Scientist: What kind of surface does the nanobody cover?

Colleague: It covers a patch of a rhodanese from Pseudomonadota, made of parts of two helices, a little strand and the neighboring loops. All structures and outcomes here are computational predictions, with no experimental check.

Scientist: The target is: MPEDAWAMTNAGKAVLVDVRTAEERKFVGHVSGSAHVSWMFGASMVRNPRFLRELEATVAKDSLILLICRSGRRSAAAVEFARQAGFAHIYNVIGGFEGDLDDLQQRGHRNGWRHAGLPWIQD

The starting nanobody is: QVQLQESGGGLVQAGGSLRVSCAASGRTSRLKAMAWFRQAPGKEREFLAAMMVNGSTVYGDSVRGRFTISRDYAKNSVDLQLDGLRPEDTAVYYCAARTRWYSSYRESEFDYWGQGTQVTVSS

Structure prediction before any mutation:
């Protein structure tokens, strides 16, 4: 849950890693002080072949790691991928940064980091 | 490539206060955290407090409520205010810094160390 992820990260007991594209961080907004390792690139959503190398270079492998994306799907896939590579304490932030789509195809009305009123910044 | 210089140690009576400072120079833009540790005679280095790149602070259990970490932007330093000092606080106080993200504060996780400053608390 985003509230739990914020509490642990703000206490210095977890590392929040944004796995969205650089463009999403810049223009949609992001959590201040989060690390960034893209799971996919560009509008075409091409998978990052260096994801594990970049993650390991950015965050210690034995750390408590929380991955966040738009709504939780990319970060769930990234968690499973990283676990197979030996990241033992890696978890998905359910609902992501923007949350799931509602019945009107709008995000932020059901769940997500911003829906929970948690701190974030935008360019 | 990062150099750390501690200052402010000395002799103080029990119940007194002291402020230790750590100045960082060199390639400091990639630092993710700066921290204070101490080492009493015959003991392992003990984590005291950390200042994260985003301004968040973390404290070790042994110093709850007595020590305060802060950043002095004018001096580009990270300071530790030591209040309510007791003879068992006598130790060499070390500044440390790291460039990777970790969720813990073990001695081995820090890449750069100062030479330490002695704090002696008399009864």
């Amino acid at each position: 849950m985003p509230e739990d992820a914020w509490a642990m990260t703000n206490a210095g007991k977890a590392v929040l890693v944004d796995v969205r594209t650089a463009e999403e961080r810049k223009f949609v907004g992001h959590v201040s002080g989060s690390a960034h390792v893209s799971w996919m690139f560009g509008a075409s959503m091409v998978r990052n072949p260096r994801f594990l190398r970049e993650l390991e270079a950015t965050v210690a492998k034995d750390s408590l790691i929380l991955l966040i994306c738009r709504s939780g799907r990319r970060s769930a896939a990234a968690v499973e991928f990283a676990r197979q590579a030996g990241f033992a304490h890696i978890y998905n932030v359910i609902g992501g940064f923007e949350g799931d789509l509602d019945d009107l195809q709008q995000r932020g009305h059901r769940n997500g980091w911003r829906h929970a009123g948690l701190p974030w910044i935008q360019d | 490539q990062v150099q750390l210089q501690e200052s402010g140690g000395g002799l103080v009576q029990a119940g007194g206060s002291l402020r230790v400072s750590c100045a960082a120079s060199g390639r400091t833009s990639r630092l993710k955290a700066m921290a204070w540790f101490r080492q009493a005679p015959g003991k392992e280095r003990e984590f005291l407090a950390a200042m994260m790149v985003n301004g968040s602070t973390v404290y070790g259990d042994s110093v709850r409520g007595r020590f305060t970490i802060s950043r002095d932007y004018a001096k580009n330093s990270v300071d530790l205010q030591l209040d309510g000092l007791r003879p068992e606080d006598t130790a060499v106080y070390y500044c440390a810094a790291r460039t990777r993200w970790y969720s813990s504060y073990r001695e081995s996780e820090f890449d750069y160390w100062g030479q330490g400053t002695q704090v002696t608390v008399s009864s």

Numbering runs sequentially along each chain, not by an antibody scheme. Each variant changes the parent sequence, the best nanobody so far. What does p.Arg100Asn in CDR3 do?

Colleague: The starting design has no reliable placement on the target, so Arg100 has no known partners. The variant ranks worse. It is also unplaced, leaving no contacts to explain why.

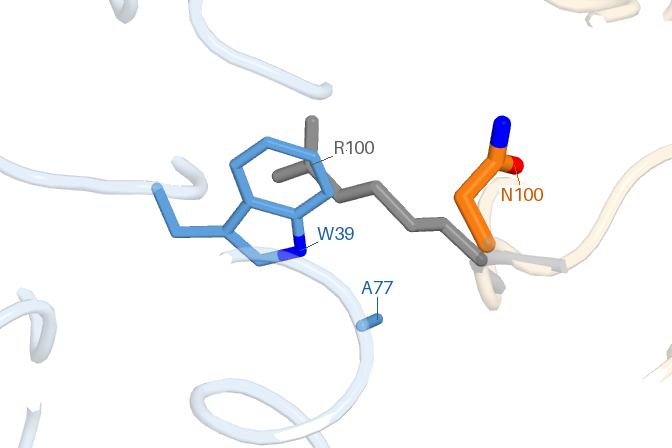
p.Arg100Asn with target Trp39 and Ala77, the old binder overlaid on the new pose (old side chain gray, new orange, target blue). The close-ups each come from a single predicted structure, whose polar contacts are dashed; a bond that most other predictions lack is treated as absent in the text.

Scientist: And p.Ser103Gly + p.Arg106Gln, both in CDR3?

Colleague: Neither old residue has a defined contact. The pair scores below the parent sequence, and the binding position remains uncertain.

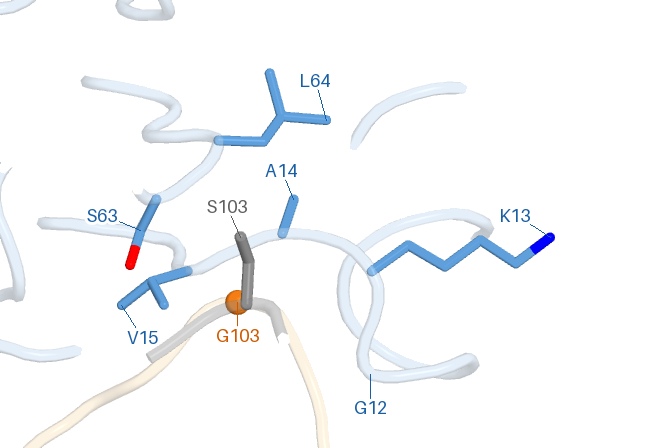
p.Ser103Gly with target Gly12 to Val15, Ser63 and Leu64.

Scientist: What about p.Val58Met in CDR2?

Colleague: The binder's Val58 has no established partner either. The longer methionine is disfavored by the calculation, with no dependable pose to suggest a reason.

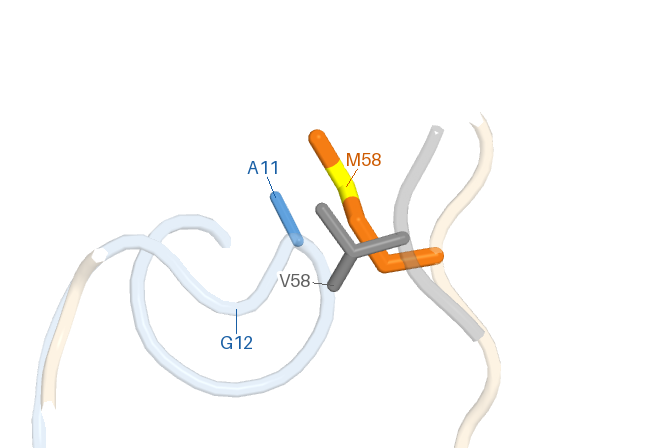
p.Val58Met with target Ala11 and Gly12.

Scientist: How does p.Asn54Leu + p.Arg100Leu fare?

Colleague: It replaces polar residues in CDR2 and CDR3, both without known contacts, with hydrophobic ones. It ranks worse and still finds no clear place on the target.

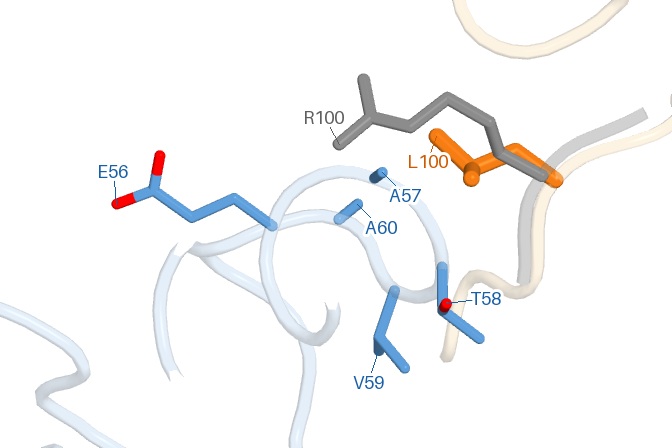
p.Arg100Leu with target Glu56 to Ala60.

Scientist: And p.Arg106Gln alone?

Colleague: That removes a positive charge with no identifiable partner. The variant is inferior by the score and unplaced, so the starting design remains the parent sequence.

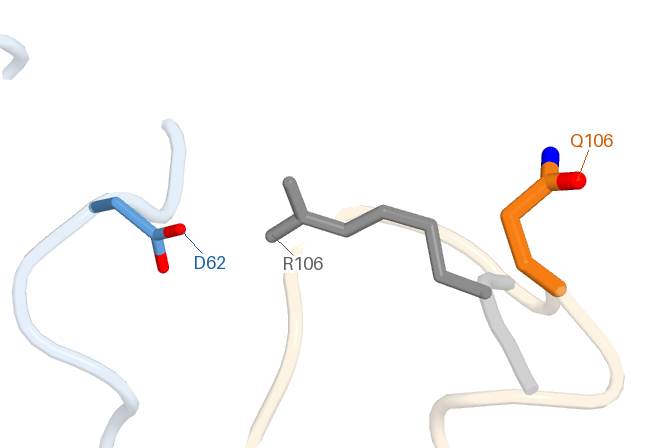
p.Arg106Gln with target Asp62.

Scientist: What happens with p.Asn54Gly + p.Arg100Lys?

Colleague: Again, neither old residue has defined contacts. This variant ranks far better and becomes the parent sequence. A credible pose appears: Lys100 hydrogen-bonds to the backbone of target Glu56 and lies against target Thr58 and Val59, while Gly54 grazes target Ser32 and Gly33. Lysine may suit the end of that helix, where backbone carbonyls tend to be exposed, and glycine may let CDR2 fit closer. Their separate contributions are unknown.

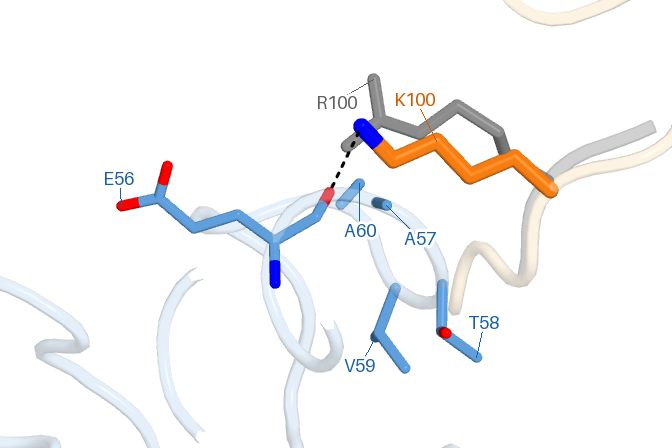
p.Arg100Lys with target Glu56 to Ala60.

Scientist: What about p.Gly54Asp + p.Trp101His?

Colleague: Gly54 makes only that light contact. Trp101, in CDR3, rests on target Val15, Gly33, Ser34, Ala35, Thr58 and Val59, and its backbone hydrogen-bonds to those of target Thr58 and Ala60. The pair scores far below the parent sequence, and the pose is no longer reliable. Histidine may cover that patch poorly, or aspartate may be unwelcome beside the target loop.

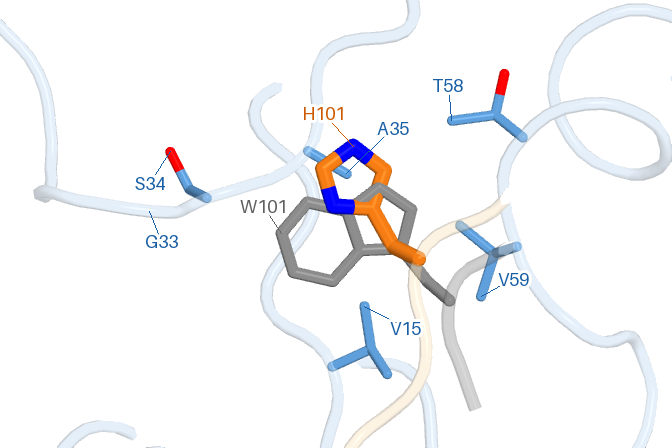
p.Trp101His with target Val15, Gly33 to Ala35, Thr58 and Val59.

Scientist: And p.Lys100Leu?

Colleague: Lys100 bonds to the target's Glu56 backbone and contacts its Thr58 and Val59. The variant is expected to be a weaker binder. Leucine keeps the packing and reaches target Ala60, but cannot donate that hydrogen bond, which probably matters more than the added contact.

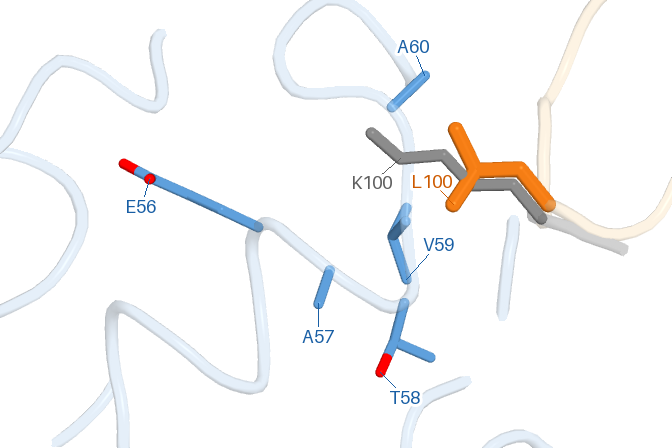
p.Lys100Leu with target Glu56 to Ala60.

Scientist: How about p.Trp101Tyr?

Colleague: Tryptophan covers the patch around target Val15, Ala35 and Val59. Tyrosine is favored by the calculation and joins the parent sequence. It keeps most of the packing and the backbone pairing, and adds a hydrogen bond to the backbone of target Gly33, against which the binder's Val53 now settles. A ring tipped with a hydroxyl seems to suit a hydrophobic patch edged by exposed backbone.

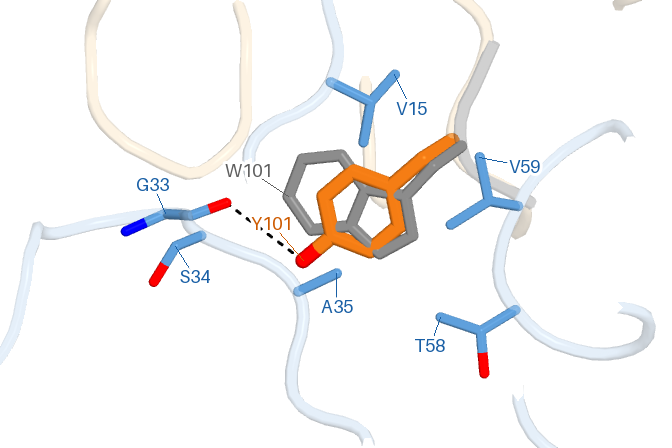
p.Trp101Tyr with target Val15, Gly33 to Ala35, Thr58 and Val59.

Scientist: What does p.Tyr105Arg do?

Colleague: Tyr105, in CDR3, lies against target Gly12 and hydrogen-bonds to its backbone. The variant ranks far worse, and its placement becomes uncertain. Glycine leaves the backbone open to a flat ring, and flexible, charged arginine probably cannot reproduce that fit.

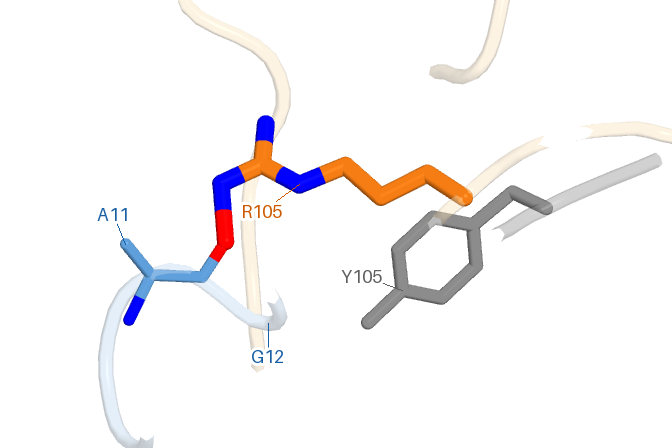
p.Tyr105Arg with target Ala11 and Gly12.

Scientist: And p.Val53Leu + p.Gly54Asn in CDR2?

Colleague: Val53 sits against target Gly33, and Gly54 brushes target Ser32 and Gly33. The pair is inferior by the score. Leu53 keeps its contact, and Asn54 adds just a faint touch on target Trp6. Extra bulk may fit poorly here, though either change could be responsible.

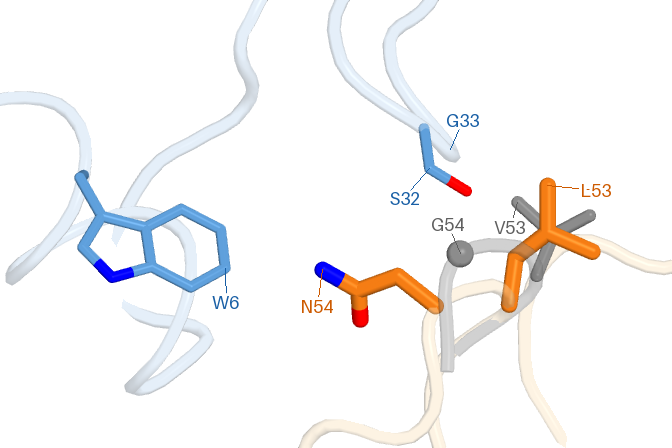
p.Val53Leu + p.Gly54Asn with target Trp6, Ser32 and Gly33.

Scientist: What about p.Gly54Gln alone?

Colleague: Glycine only skims the target's Ser32 and Gly33. Glutamine scores below it. The new side chain also brushes target Thr9, but the binder's Tyr101 loses its packing against target Ser34. A side chain here may nudge the neighboring interface out of place.

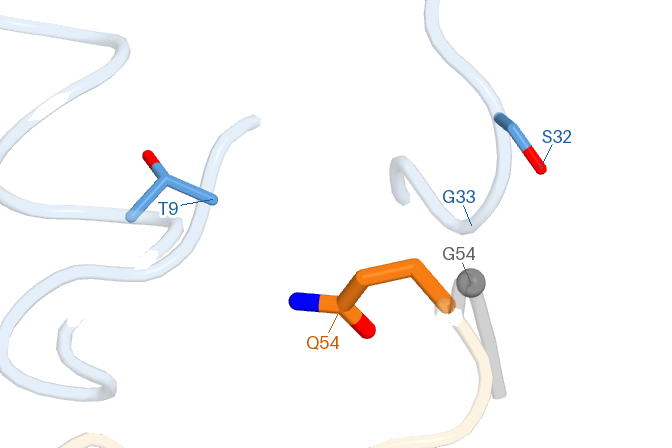
p.Gly54Gln with target Thr9, Ser32 and Gly33.

Scientist: How does p.Arg106Asn fare?

Colleague: Arg106 forms a salt bridge with target Asp62. The variant ranks about the same, and the parent sequence keeps arginine. Asparagine makes no lasting contact, so the bridge appears to add little, perhaps because water competes for those charges.

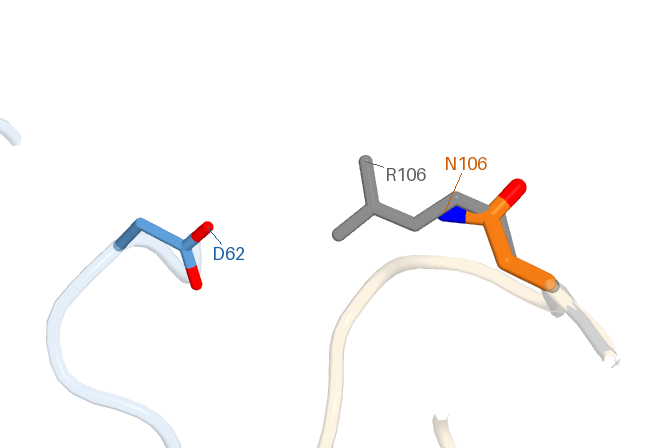
p.Arg106Asn with target Asp62.

Scientist: And p.Tyr101Gln?

Colleague: Tyr101 covers the patch around target Val15 and bonds to the target's Gly33 backbone. The variant is predicted to be a much weaker binder and has no dependable pose. Glutamine can form hydrogen bonds, so the missing ring is the likely problem.

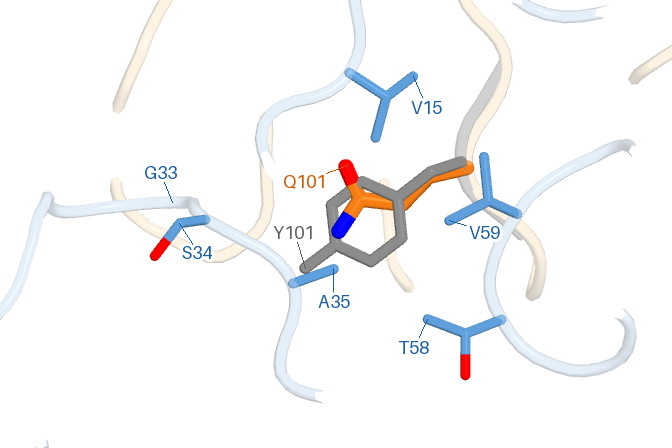
p.Tyr101Gln with target Val15, Gly33 to Ala35, Thr58 and Val59.

Scientist: What about p.Tyr101Glu?

Colleague: It replaces the same ring, with the same contacts, by an acid. The calculation strongly disfavors it, and the placement is again uncertain. Besides losing the ring, it would presumably put a charge against an uncharged patch.

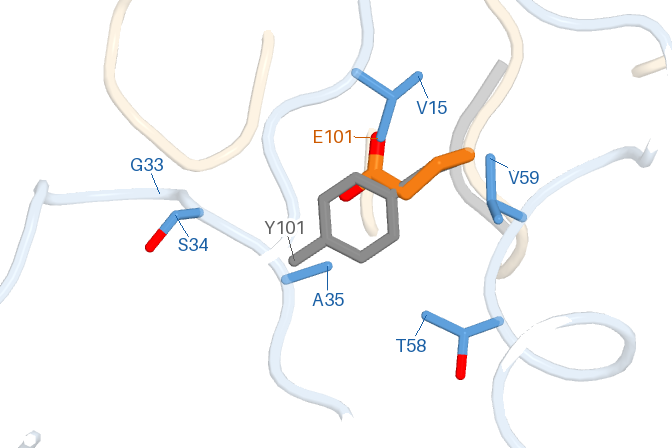
p.Tyr101Glu with target Val15, Gly33 to Ala35, Thr58 and Val59.

Scientist: What happens with p.Met52Leu in CDR2?

Colleague: Met52 has only a glancing contact with target Gly12. Leucine scores above it and is carried into the parent sequence. It lightly touches target Thr9 and Gly12, too little to explain the gain, though a less flexible side chain might steady the loop.

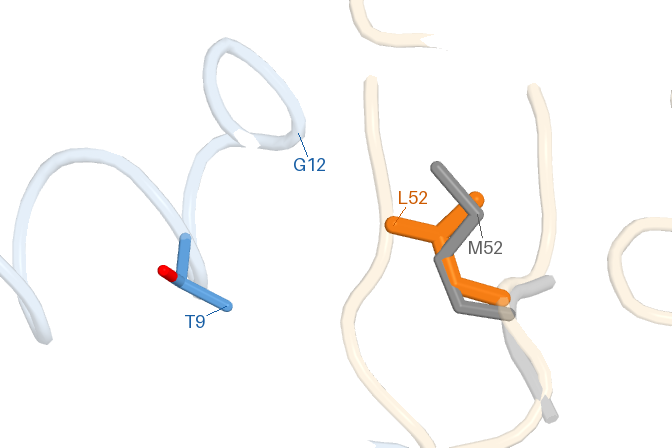
p.Met52Leu with target Thr9 and Gly12.

Scientist: And p.Lys100Phe + p.Tyr102Trp?

Colleague: Lys100 has its bond to the target's Glu56 backbone and its packing nearby, and Tyr102 leans on target Ala60. The pair ranks far worse. Phe100 spreads across target Ala57 to Ala60 without the hydrogen bond, and Trp102 still meets Ala60. Losing that bond may hurt, as it seemed to with leucine, but tryptophan could share the blame.

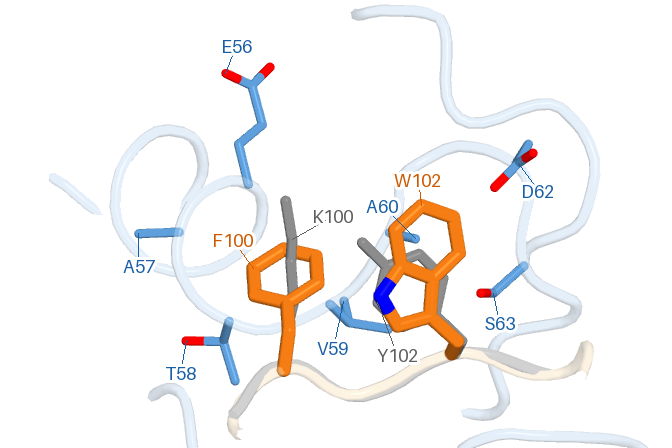
p.Lys100Phe + p.Tyr102Trp with target Glu56 to Ala60, Asp62 and Ser63.

Scientist: What about p.Val53Ile + p.Ser103Gly?

Colleague: Val53 contacts target Gly33. Ser103 nestles against target Ala14 and Ser63, bonding to Ser63 through its own backbone and to the target's Leu64 backbone through its hydroxyl. The variant is far inferior by the score. Ile53 keeps its contact, whereas Gly103 retains only the bond to Ser63. That points toward the lost serine side chain, although isoleucine's effect is not separated out.

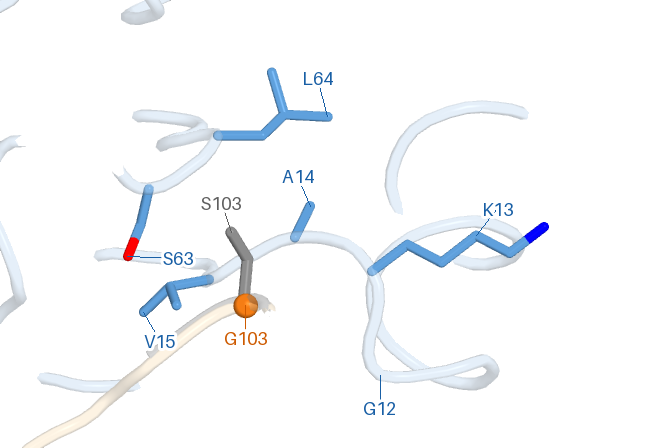
p.Ser103Gly with target Gly12 to Val15, Ser63 and Leu64.

Scientist: Which design is best overall?

Colleague: The one carrying p.Met52Leu + p.Asn54Gly + p.Arg100Lys + p.Tyr101 in place of tryptophan, that last change being p.Trp101Tyr. It ranks far better than the start, and its interface is confidently predicted.

Its sequence is: QVQLQESGGGLVQAGGSLRVSCAASGRTSRLKAMAWFRQAPGKEREFLAAMLVGGSTVYGDSVRGRFTISRDYAKNSVDLQLDGLRPEDTAVYYCAARTKYYSSYRESEFDYWGQGTQVTVSS

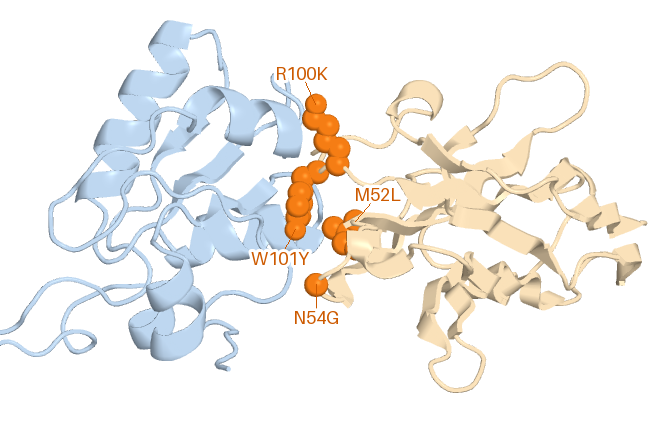
The whole final complex, with the target pale blue, the binder pale orange and side chains differing from the start as orange spheres.

Scientist: So what does this target want from a binder?

Colleague: The predictions favor a CDR3 that combines close packing with hydrogen bonds to the target's backbone. Binder position 101 is central and needs a large aromatic ring. Tyrosine does best of those tried, covering target Val15, Ala35 and Val59 and, in the final design, bonding to the backbone of target Gly33 and Ser34. Around it, the binder does well with lysine at 100 reaching target Glu56, tyrosine at 105 over target Gly12 and, less certainly, a small hydroxyl-bearing serine at 103 by target Leu64.

In CDR2, they favor leucine at 52 and glycine at 54, with Val53 against target Gly33. The binder's Ser56 bonds to target Asn10, but its importance is untested, and the salt bridge from Arg106 looks dispensable. The calculation argues against glutamine or glutamate at 101, arginine at 105, added bulk at 54, and trading the hydrogen bond at 100 for more hydrophobic contact.